Engineer: The target is the anaerobic ribonucleoside-triphosphate reductase-activating protein from Bacillota: MKYAQIRHYDISNGLGIRTSVFFTGCTHNCYNCFNKEYQDFSYGKEFTQKEIDLIIKYIKEDEVSGLTLLGGEPLQQNVDEMCNFLSQVRKASDDVNKKIWIYSGYTYEEILEDSEKTKIISYCDILVDGRYVEILKNLRLKFRGSTNQRIIDIQQSLKMGKIIDISDYI

The starting antibody Fv, numbered sequentially along each chain, is: VH: EVQLVQSGAEVKKPGASVKVSCKASGYTLTDYVTHWVRQAPGQGLEWIGGIDPGQNLQFYRRKFQGRVTMTADTSTSTVYMELSSLRSEDTAVYYCARSNAYDLYLDYWGQGTLVTVSS VL: DVQVTQSPSSLSASVGDRVTITCRSSESLYSFDGTNELSWYLHKPGKAPQLLIYEASNLASGVPDRFSGSGSGTDFTLTISSLQPEDFATYYCQQGVDAFPTFGQGTKVEIK

Computed backbone of the complex, before any changes:
Amino acid sequence: MKYAQIRHYDISNGLGIRTSVFFTGCTHNCYNCFNKEYQDFSYGKEFTQKEIDLIIKYIKEDEVSGLTLLGGEPLQQNVDEMCNFLSQVRKASDDVNKKIWIYSGYTYEEILEDSEKTKIISYCDILVDGRYVEILKNLRLKFRGSTNQRIIDIQQSLKMGKIIDISDYI
Amino acid sequence: EVQLVQSGAEVKKPGASVKVSCKASGYTLTDYVTHWVRQAPGQGLEWIGGIDPGQNLQFYRRKFQGRVTMTADTSTSTVYMELSSLRSEDTAVYYCARSNAYDLYLDYWGQGTLVTVSS
Amino acid sequence: DVQVTQSPSSLSASVGDRVTITCRSSESLYSFDGTNELSWYLHKPGKAPQLLIYEASNLASGVPDRFSGSGSGTDFTLTISSLQPEDFATYYCQQGVDAFPTFGQGTKVEIK
Repeated sequence: MKYAQIRHYDISNGLGIRTSVFFTGCTHNCYNCFNKEYQDFSYGKEFTQKEIDLIIKYIKEDEVSGLTLLGGEPLQQNVDEMCNFLSQVRKASDDVNKKIWIYSGYTYEEILEDSEKTKIISYCDILVDGRYVEILKNLRLKFRGSTNQRIIDIQQSLKMGKIIDISDYI
Repeated sequence: EVQLVQSGAEVKKPGASVKVSCKASGYTLTDYVTHWVRQAPGQGLEWIGGIDPGQNLQFYRRKFQGRVTMTADTSTSTVYMELSSLRSEDTAVYYCARSNAYDLYLDYWGQGTLVTVSS
Repeated sequence: DVQVTQSPSSLSASVGDRVTITCRSSESLYSFDGTNELSWYLHKPGKAPQLLIYEASNLASGVPDRFSGSGSGTDFTLTISSLQPEDFATYYCQQGVDAFPTFGQGTKVEIK
């Protein structure tokens, strides 16, 4: 899998200051995605163990609250490569205060229909689901671009067998 | 109408502290990030740090770590910046300014507060 | 830290002239949504800075359309199409791509 950038200190994409990884590749055909280069699976740099080690170093810093996965579509990446990355992150930072956020154009309901996508999100804590829709844009929203998107507690939702939407509590 | 109104000019001696206030009106303080930016005489703009009261999050330029503290009082819609261990090079006009949390561009600015540090 | 560097440091121009100021970033300022996190400000002595351009090319509210921004990635330009007497000021670019914004050194525009 490839990535466009790693932001060491990102304030915009989740609670606190986070290390964010922008993966490349997306088949959602989102007109609201202005950077067509990030839709291309061949764009960017190879995501290797070097990047994994760097990200782990970053998220261990006291000022970094955790990891955010976004970019193109994180759930369209190779499942084995993504799960290898996320399992290493969990092993290295088994701290309940170091949350993993994932952004996806899929809804939670769509993700649960796919065992590979479900496996990826099972490593994560918070899902921002749904495609950005420009006509529903709201600049007052925290951590989402449009009102159709939801902020979901993944672990509680999986445990309880229903969606635990926390958008109004963030 | 969005406004940011700052406290008045201050004269301080080296080693003292200064606390500058920034009162926001026309918006909900916890929906935005408040930044502090200074300009020393003959110099450019220098970003000091920011506070997101909605997250109870403060983040400072490393140069100011340990000397600056930013706080918010949401009941009065006021942000404070305190700079300690003042030196002559801290003489500057200090501005507060606003951004949203997603795009850190500074759309509204306070009028500025002159802080003079002299022996 | 992400650094931004302006050029020139100063210039002199006449009313009606086209003025161009450049800003170069040490790192790409692309966001994942295709926007560039680069803004431009006007600053006059005794006044607060004023936002002119956000996201590299969007004109801020109330700003005359003689101001325009362009560029992407690491190279950005502010253009004043026809310089007016009120445009003598110092101009700053600012990156907002991470939690620690930085300003360029400034470009002083002097009216001949």

Analyst: Structures and binding changes here are computed rather than measured, reflecting a prediction model's assessment of each variant's interface.

Engineer: What does light-chain Phe32Asn, in CDR-L1, do?

Analyst: It scores level with the start, which remains the reference, our best design so far. Phenylalanine packs against target Phe22 and Leu70. Asparagine keeps Phe22, hydrogen-bonds to target Asn13 and bonds through its backbone to target Asn35, so polar contacts may offset the lost packing.

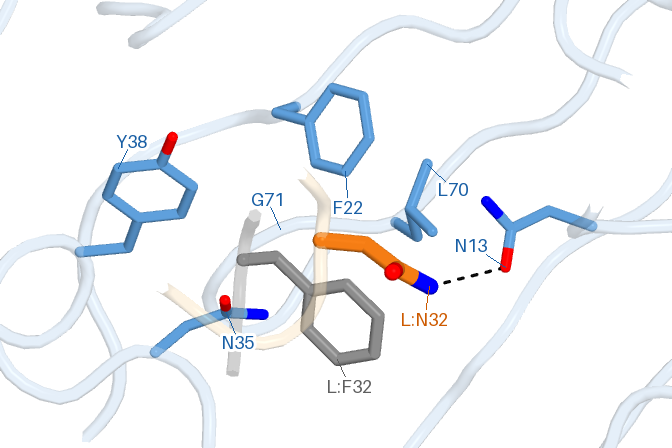
Light-chain Phe32Asn, with the old side chain gray, the new one orange, and target residues including Asn13, Phe22 and Asn35 blue. Dashes in these pictures mark polar contacts in a single prediction; only those that persist from model to model count as bonds in the text.

Engineer: And light-chain Asp98Trp, in CDR-L3?

Analyst: That is predicted to destabilize the complex greatly. Aspartate only grazes target Tyr9, and the variant cannot be placed reliably, so its contacts offer no explanation.

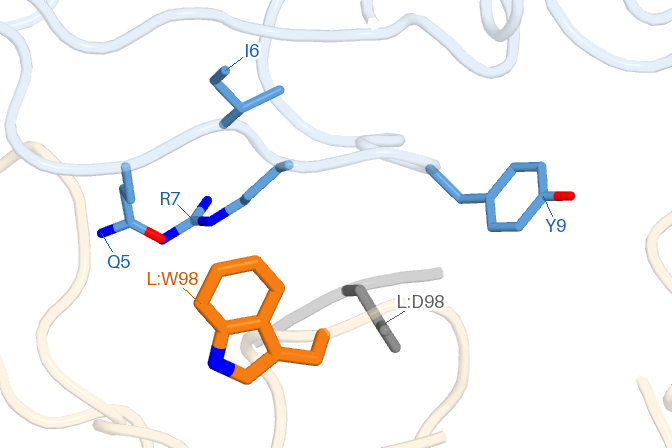
Light-chain Asp98Trp overlaid on the reference pose, near target Gln5, Ile6, Arg7 and Tyr9.

Engineer: What about light-chain Asp33Glu, in CDR-L1?

Analyst: It scores far above the start and becomes the reference. Aspartate hardly reaches target Phe34, whereas glutamate packs against it, probably thanks to its extra methylene. Elsewhere, heavy-chain Asp31 gains a salt bridge to target Arg140, and light-chain Phe100 meets target Ile17.

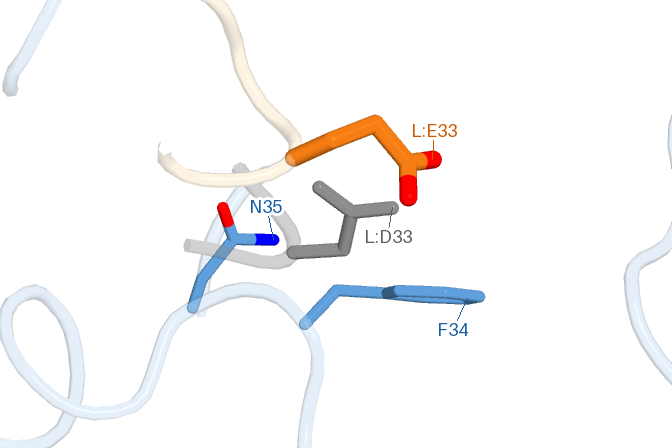
Light-chain Asp33Glu beside target Phe34 and Asn35.

Engineer: How does heavy-chain Tyr102Lys, in CDR-H3, fare?

Analyst: It is predicted to stabilize the complex and is carried forward. Tyrosine rests against target Ser12, bonds to it through its backbone, and hydrogen-bonds to the backbone of target Leu141 and Phe143. Lysine only brushes this region. Light-chain Phe32 gains packing with target Ala4, but the bridge to target Arg140 goes, so the contacts do not readily explain the gain.

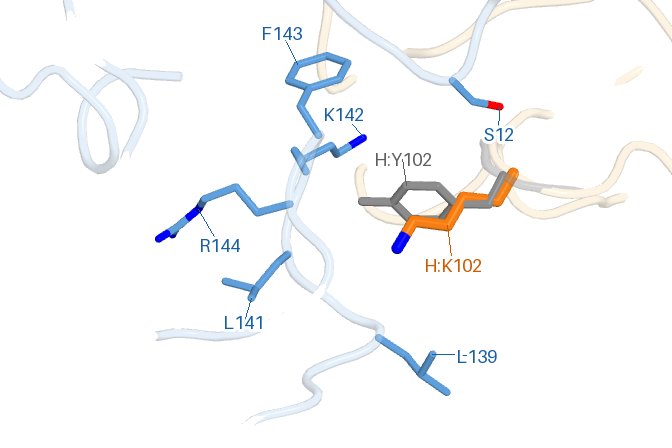
Heavy-chain Tyr102Lys among target Ser12, Leu139, Leu141, Phe143 and Arg144.

Engineer: What happens with light-chain Asp98Val?

Analyst: It falls far below the reference. Aspartate now lies against target Tyr9, while the valine variant has no dependable pose. Since tryptophan also fares badly, this loop may need a small polar or charged residue here.

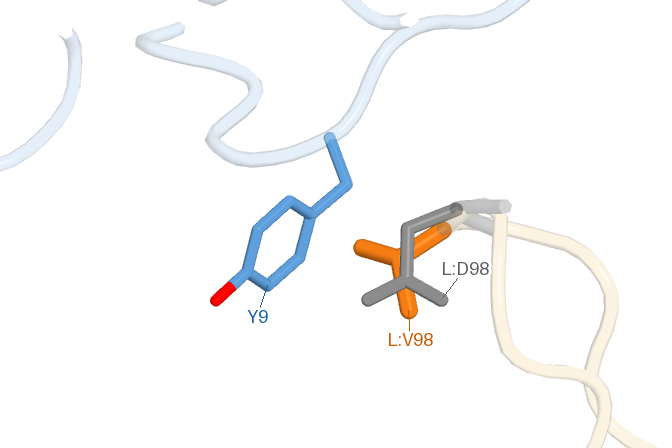
Light-chain Asp98Val overlaid on the reference pose, beside target Tyr9.

Engineer: And light-chain Phe100Asn, in the same loop?

Analyst: The prediction is a large destabilization. Phenylalanine packs against target Tyr9, and with asparagine the binding arrangement becomes uncertain. A small amide probably cannot replace the ring's nonpolar surface.

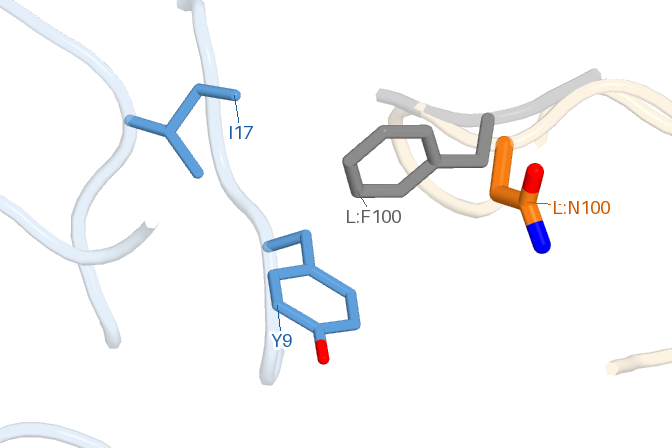
Light-chain Phe100Asn overlaid on the reference pose, with target Tyr9 and Ile17.

Engineer: What does heavy-chain Gly54Ile do in CDR-H2?

Analyst: Predicted stability is essentially unchanged, so glycine stays. Isoleucine packs against target Lys142, which glycine only skims, and heavy-chain Gln55 gains a bond to the backbone of target Ile11. However, heavy-chain Thr30 and Asp52 lose their polar links to Lys142, and heavy-chain Ala101 loses its bond to target Ser12. These changes may cancel.

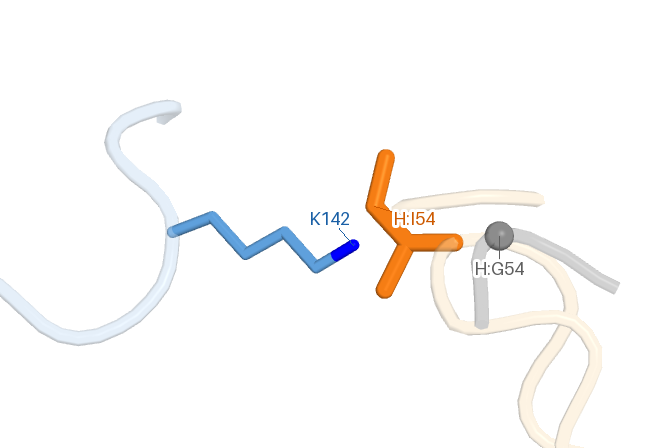
Heavy-chain Gly54Ile next to target Lys142.

Engineer: How about light-chain Glu33Ile?

Analyst: It scores below the reference. Isoleucine still covers target Phe34 but cannot form the salt bridge that glutamate now makes with target Arg7, and light-chain Phe32 loses target Ala4 and Gln5. Taken with the aspartate result, this suggests that both reach and negative charge matter.

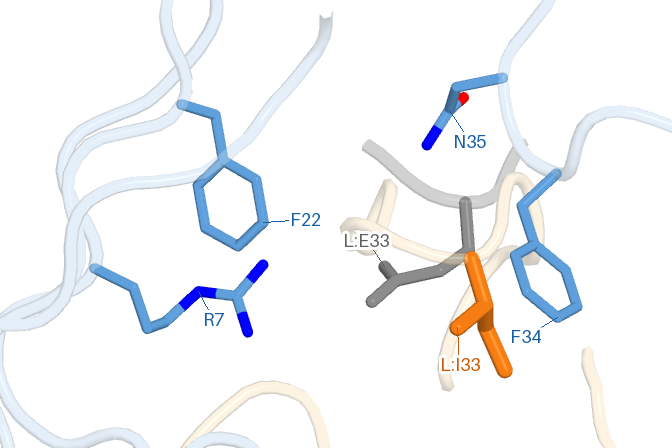
Light-chain Glu33Ile with target Arg7, Phe22, Phe34 and Asn35.

Engineer: And heavy-chain Asp31Glu, in CDR-H1?

Analyst: That trial roughly ties with the reference and is not kept. Aspartate lies at the fringe of target Arg140 and Lys142, and glutamate finds no lasting contact, so there seems little to lose.

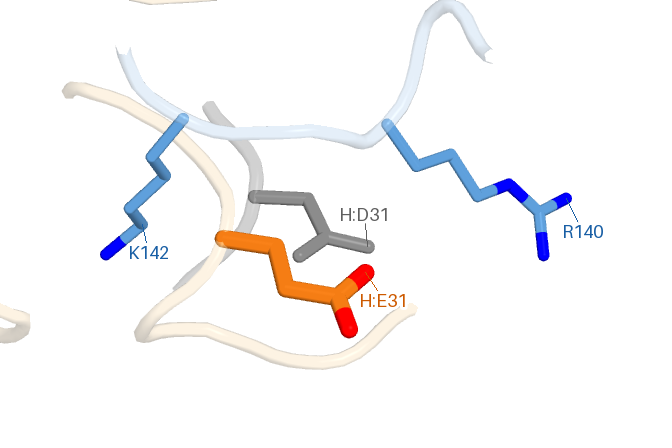
Heavy-chain Asp31Glu near target Arg140 and Lys142.

Engineer: What comes of heavy-chain Asn100Thr, in CDR-H3?

Analyst: It scores above the reference and replaces it. Neither residue has a steady hold on the target, so the effect may be indirect, with branched threonine reshaping the loop. Heavy-chain Ala101 now packs against target Ile11, heavy-chain Gln55 bonds to that residue's backbone, and heavy-chain Asp31 regains target Arg140. In exchange, Ala101 loses its bond to target Ser12, Gln55 leaves target Leu15, and heavy-chain Asp52 loses its bridge to target Lys142.

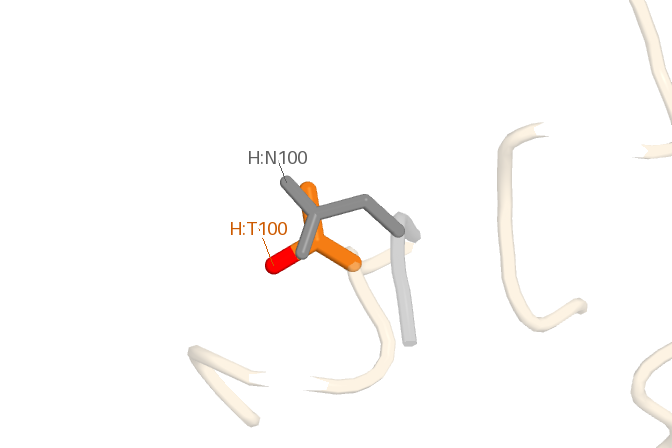
Heavy-chain Asn100Thr, with no target residue close enough to draw.

Engineer: And light-chain Thr35Lys, in CDR-L1?

Analyst: It is predicted to be neutral, and threonine stays. Neither side chain engages the target consistently, which may explain the tolerance, although heavy-chain Gln55 picks up packing with target Phe143.

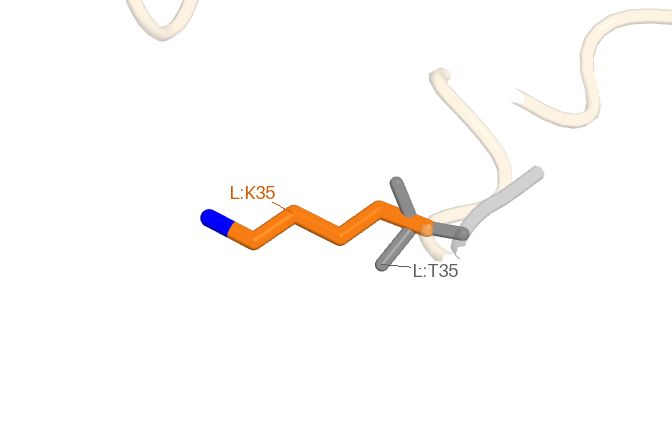
Light-chain Thr35Lys, with no target residue within drawing range.

Engineer: What about light-chain Tyr30Phe, also in CDR-L1?

Analyst: This substitution is predicted to destabilize the complex. Tyrosine hydrogen-bonds to target Asn35 and Glu37 and packs against target Tyr38. Phenylalanine makes only glancing contacts, and light-chain Phe32 loses its backbone bond to Asn35. The hydroxyl probably anchors the ring and steadies the loop.

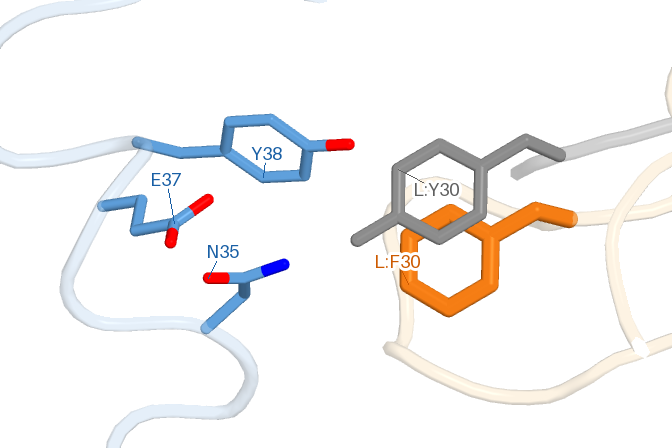
Light-chain Tyr30Phe beside target Asn35, Glu37 and Tyr38.

Engineer: How does light-chain Phe32Tyr compare?

Analyst: It scores on a par with the reference, which stands. Both rings pack against target Ala4, Phe22, Tyr38 and Gly71, and both residues bond through their backbone to target Gln5 and Asn35. The hydroxyl adds bonds to the backbone of target Gly71 and Gly72, perhaps only repaying the cost of shedding its water.

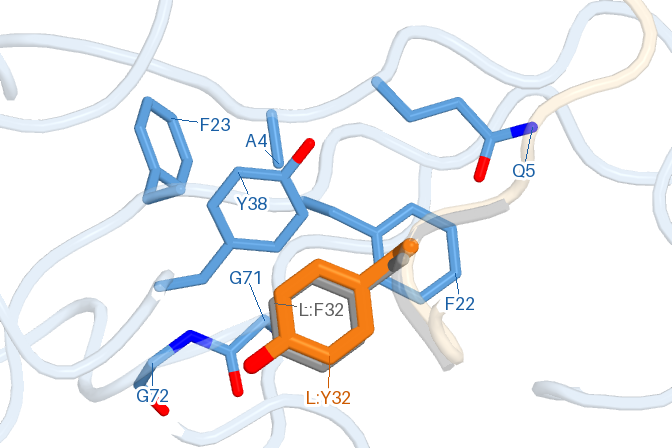
Light-chain Phe32Tyr among target Ala4, Phe22, Tyr38, Gly71 and Gly72.

Engineer: And next door, light-chain Ser31Asp?

Analyst: It comes in below the reference. Either residue only skirts target Gln5, Arg7, Asn35 and Tyr38. Yet light-chain Tyr30 loses its bond to Asn35, light-chain Glu33 its bridge to Arg7, and light-chain Ala99 its packing with target Ile11, while heavy-chain Asp52 regains target Lys142. Another negative charge so near Glu33 may unsettle the loop.

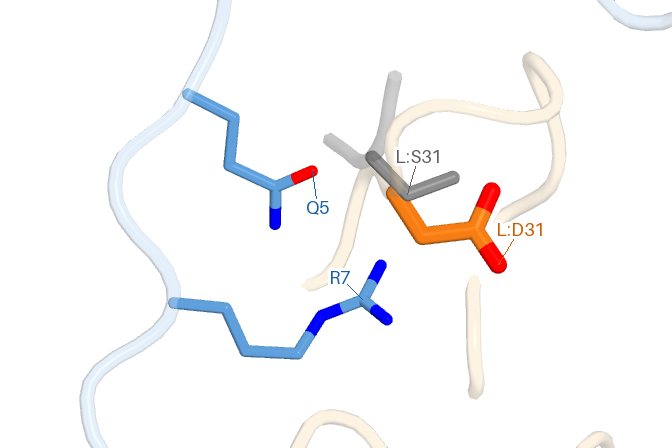
Light-chain Ser31Asp near target Gln5 and Arg7.

Engineer: What does light-chain Phe32His give?

Analyst: A strong predicted destabilization. Histidine keeps target Phe22, Tyr38 and Asn35 but loses Ala4, Gly71 and Gln5. Other light-chain contacts form, while heavy-chain Gln55 and Ala101 lose target Ile11 and heavy-chain Leu57 loses target Ile17. The binder may be shifting as a whole. Polarity alone is an unlikely cause, since asparagine is tolerated here, albeit in the starting design.

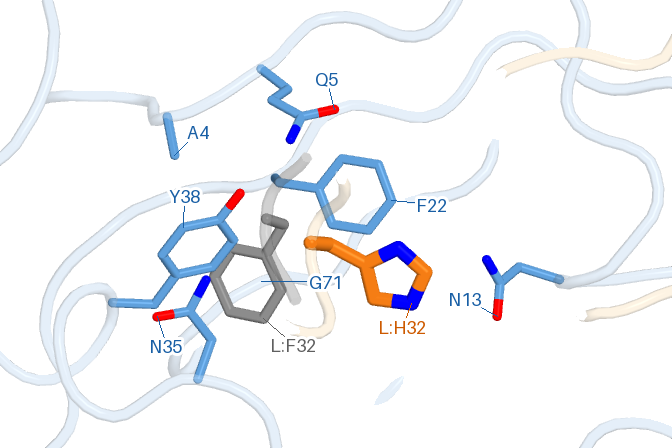
Light-chain Phe32His with target Ala4, Gln5, Phe22, Asn35, Tyr38 and Gly71.

Engineer: And light-chain Phe32Trp?

Analyst: The variant scores below the reference. Tryptophan retains packing with target Phe22, Tyr38 and Gly71 and bonds to the Gly71 backbone, but gives up target Ala4 and the bonds to target Gln5 and Asn35. Despite some new packing elsewhere, the same heavy-chain contacts disappear as with histidine. The larger ring may fit only by displacing the loop.

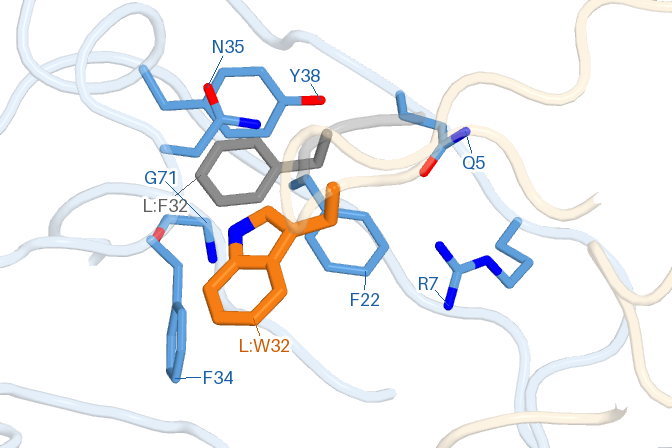
Light-chain Phe32Trp among target Gln5, Phe22, Asn35, Tyr38 and Gly71.

Engineer: What about light-chain Ala99Leu, in CDR-L3?

Analyst: It is predicted to destabilize the complex severely. Alanine pairs backbone to backbone with target Tyr9 and nestles against Tyr9 and target Ile11. The leucine variant yields no trustworthy pose, plausibly because so close an approach leaves no room for it.

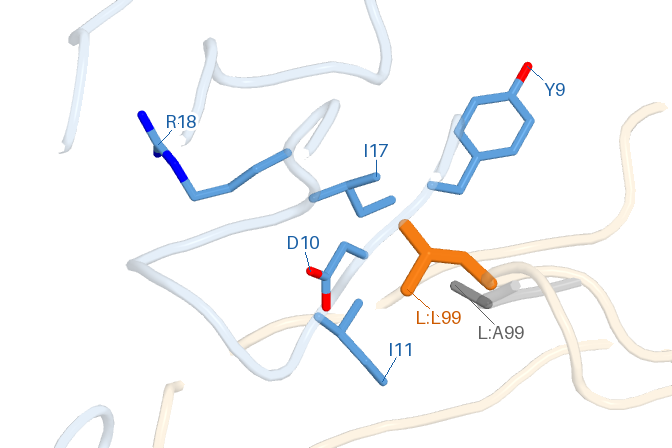
Light-chain Ala99Leu overlaid on the reference pose, near target Tyr9, Ile11 and Ile17.

Engineer: Which design ranks highest overall?

Analyst: The one carrying light-chain Asp33Glu and heavy-chain Asn100Thr/Tyr102Lys. It scores far above the start, and its interface is confidently predicted: VH: EVQLVQSGAEVKKPGASVKVSCKASGYTLTDYVTHWVRQAPGQGLEWIGGIDPGQNLQFYRRKFQGRVTMTADTSTSTVYMELSSLRSEDTAVYYCARSTAKDLYLDYWGQGTLVTVSS VL: DVQVTQSPSSLSASVGDRVTITCRSSESLYSFEGTNELSWYLHKPGKAPQLLIYEASNLASGVPDRFSGSGSGTDFTLTISSLQPEDFATYYCQQGVDAFPTFGQGTKVEIK

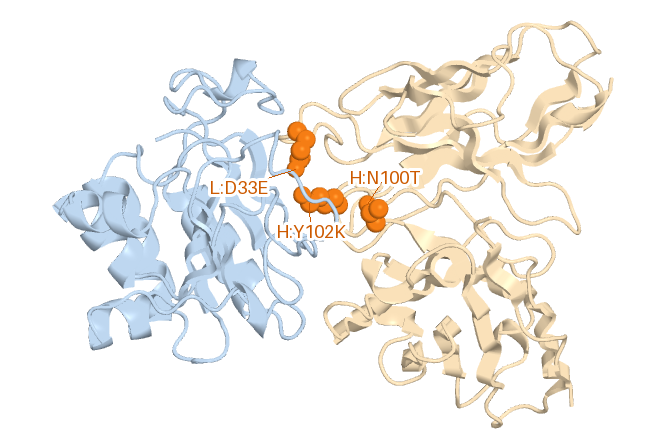
The whole final complex, with the target pale blue, the binder pale orange, and side chains that differ from the start as orange spheres.

Engineer: So what does this target want from a binder?

Analyst: In light-chain CDR-L1, the predictions favor tyrosine at 30, bonding to target Asn35 and Glu37, and glutamate at 33, reaching target Phe34 and Arg7. Position 32 suits phenylalanine or tyrosine against target Phe22 and Tyr38, with asparagine comparable in the starting background. Around target Tyr9, they favor light-chain Asp98, a small Ala99 and an aromatic Phe100.

On the heavy chain, Gln55 bonds to the target backbone, nonpolar Leu57, Phe59 and Ala101 cover the patch around target Ile11 and Ile17, and framework Arg62 pairs with target Glu61 and Glu63, though no trial varies them. Heavy-chain Thr100 and Lys102 are preferred for less clear reasons.

The predictions argue against these light-chain changes: removing the hydroxyl at 30, aspartate at 31, histidine or tryptophan at 32, a shorter or uncharged residue at 33, hydrophobic residues at 98, added bulk at 99 and a small polar residue at 100.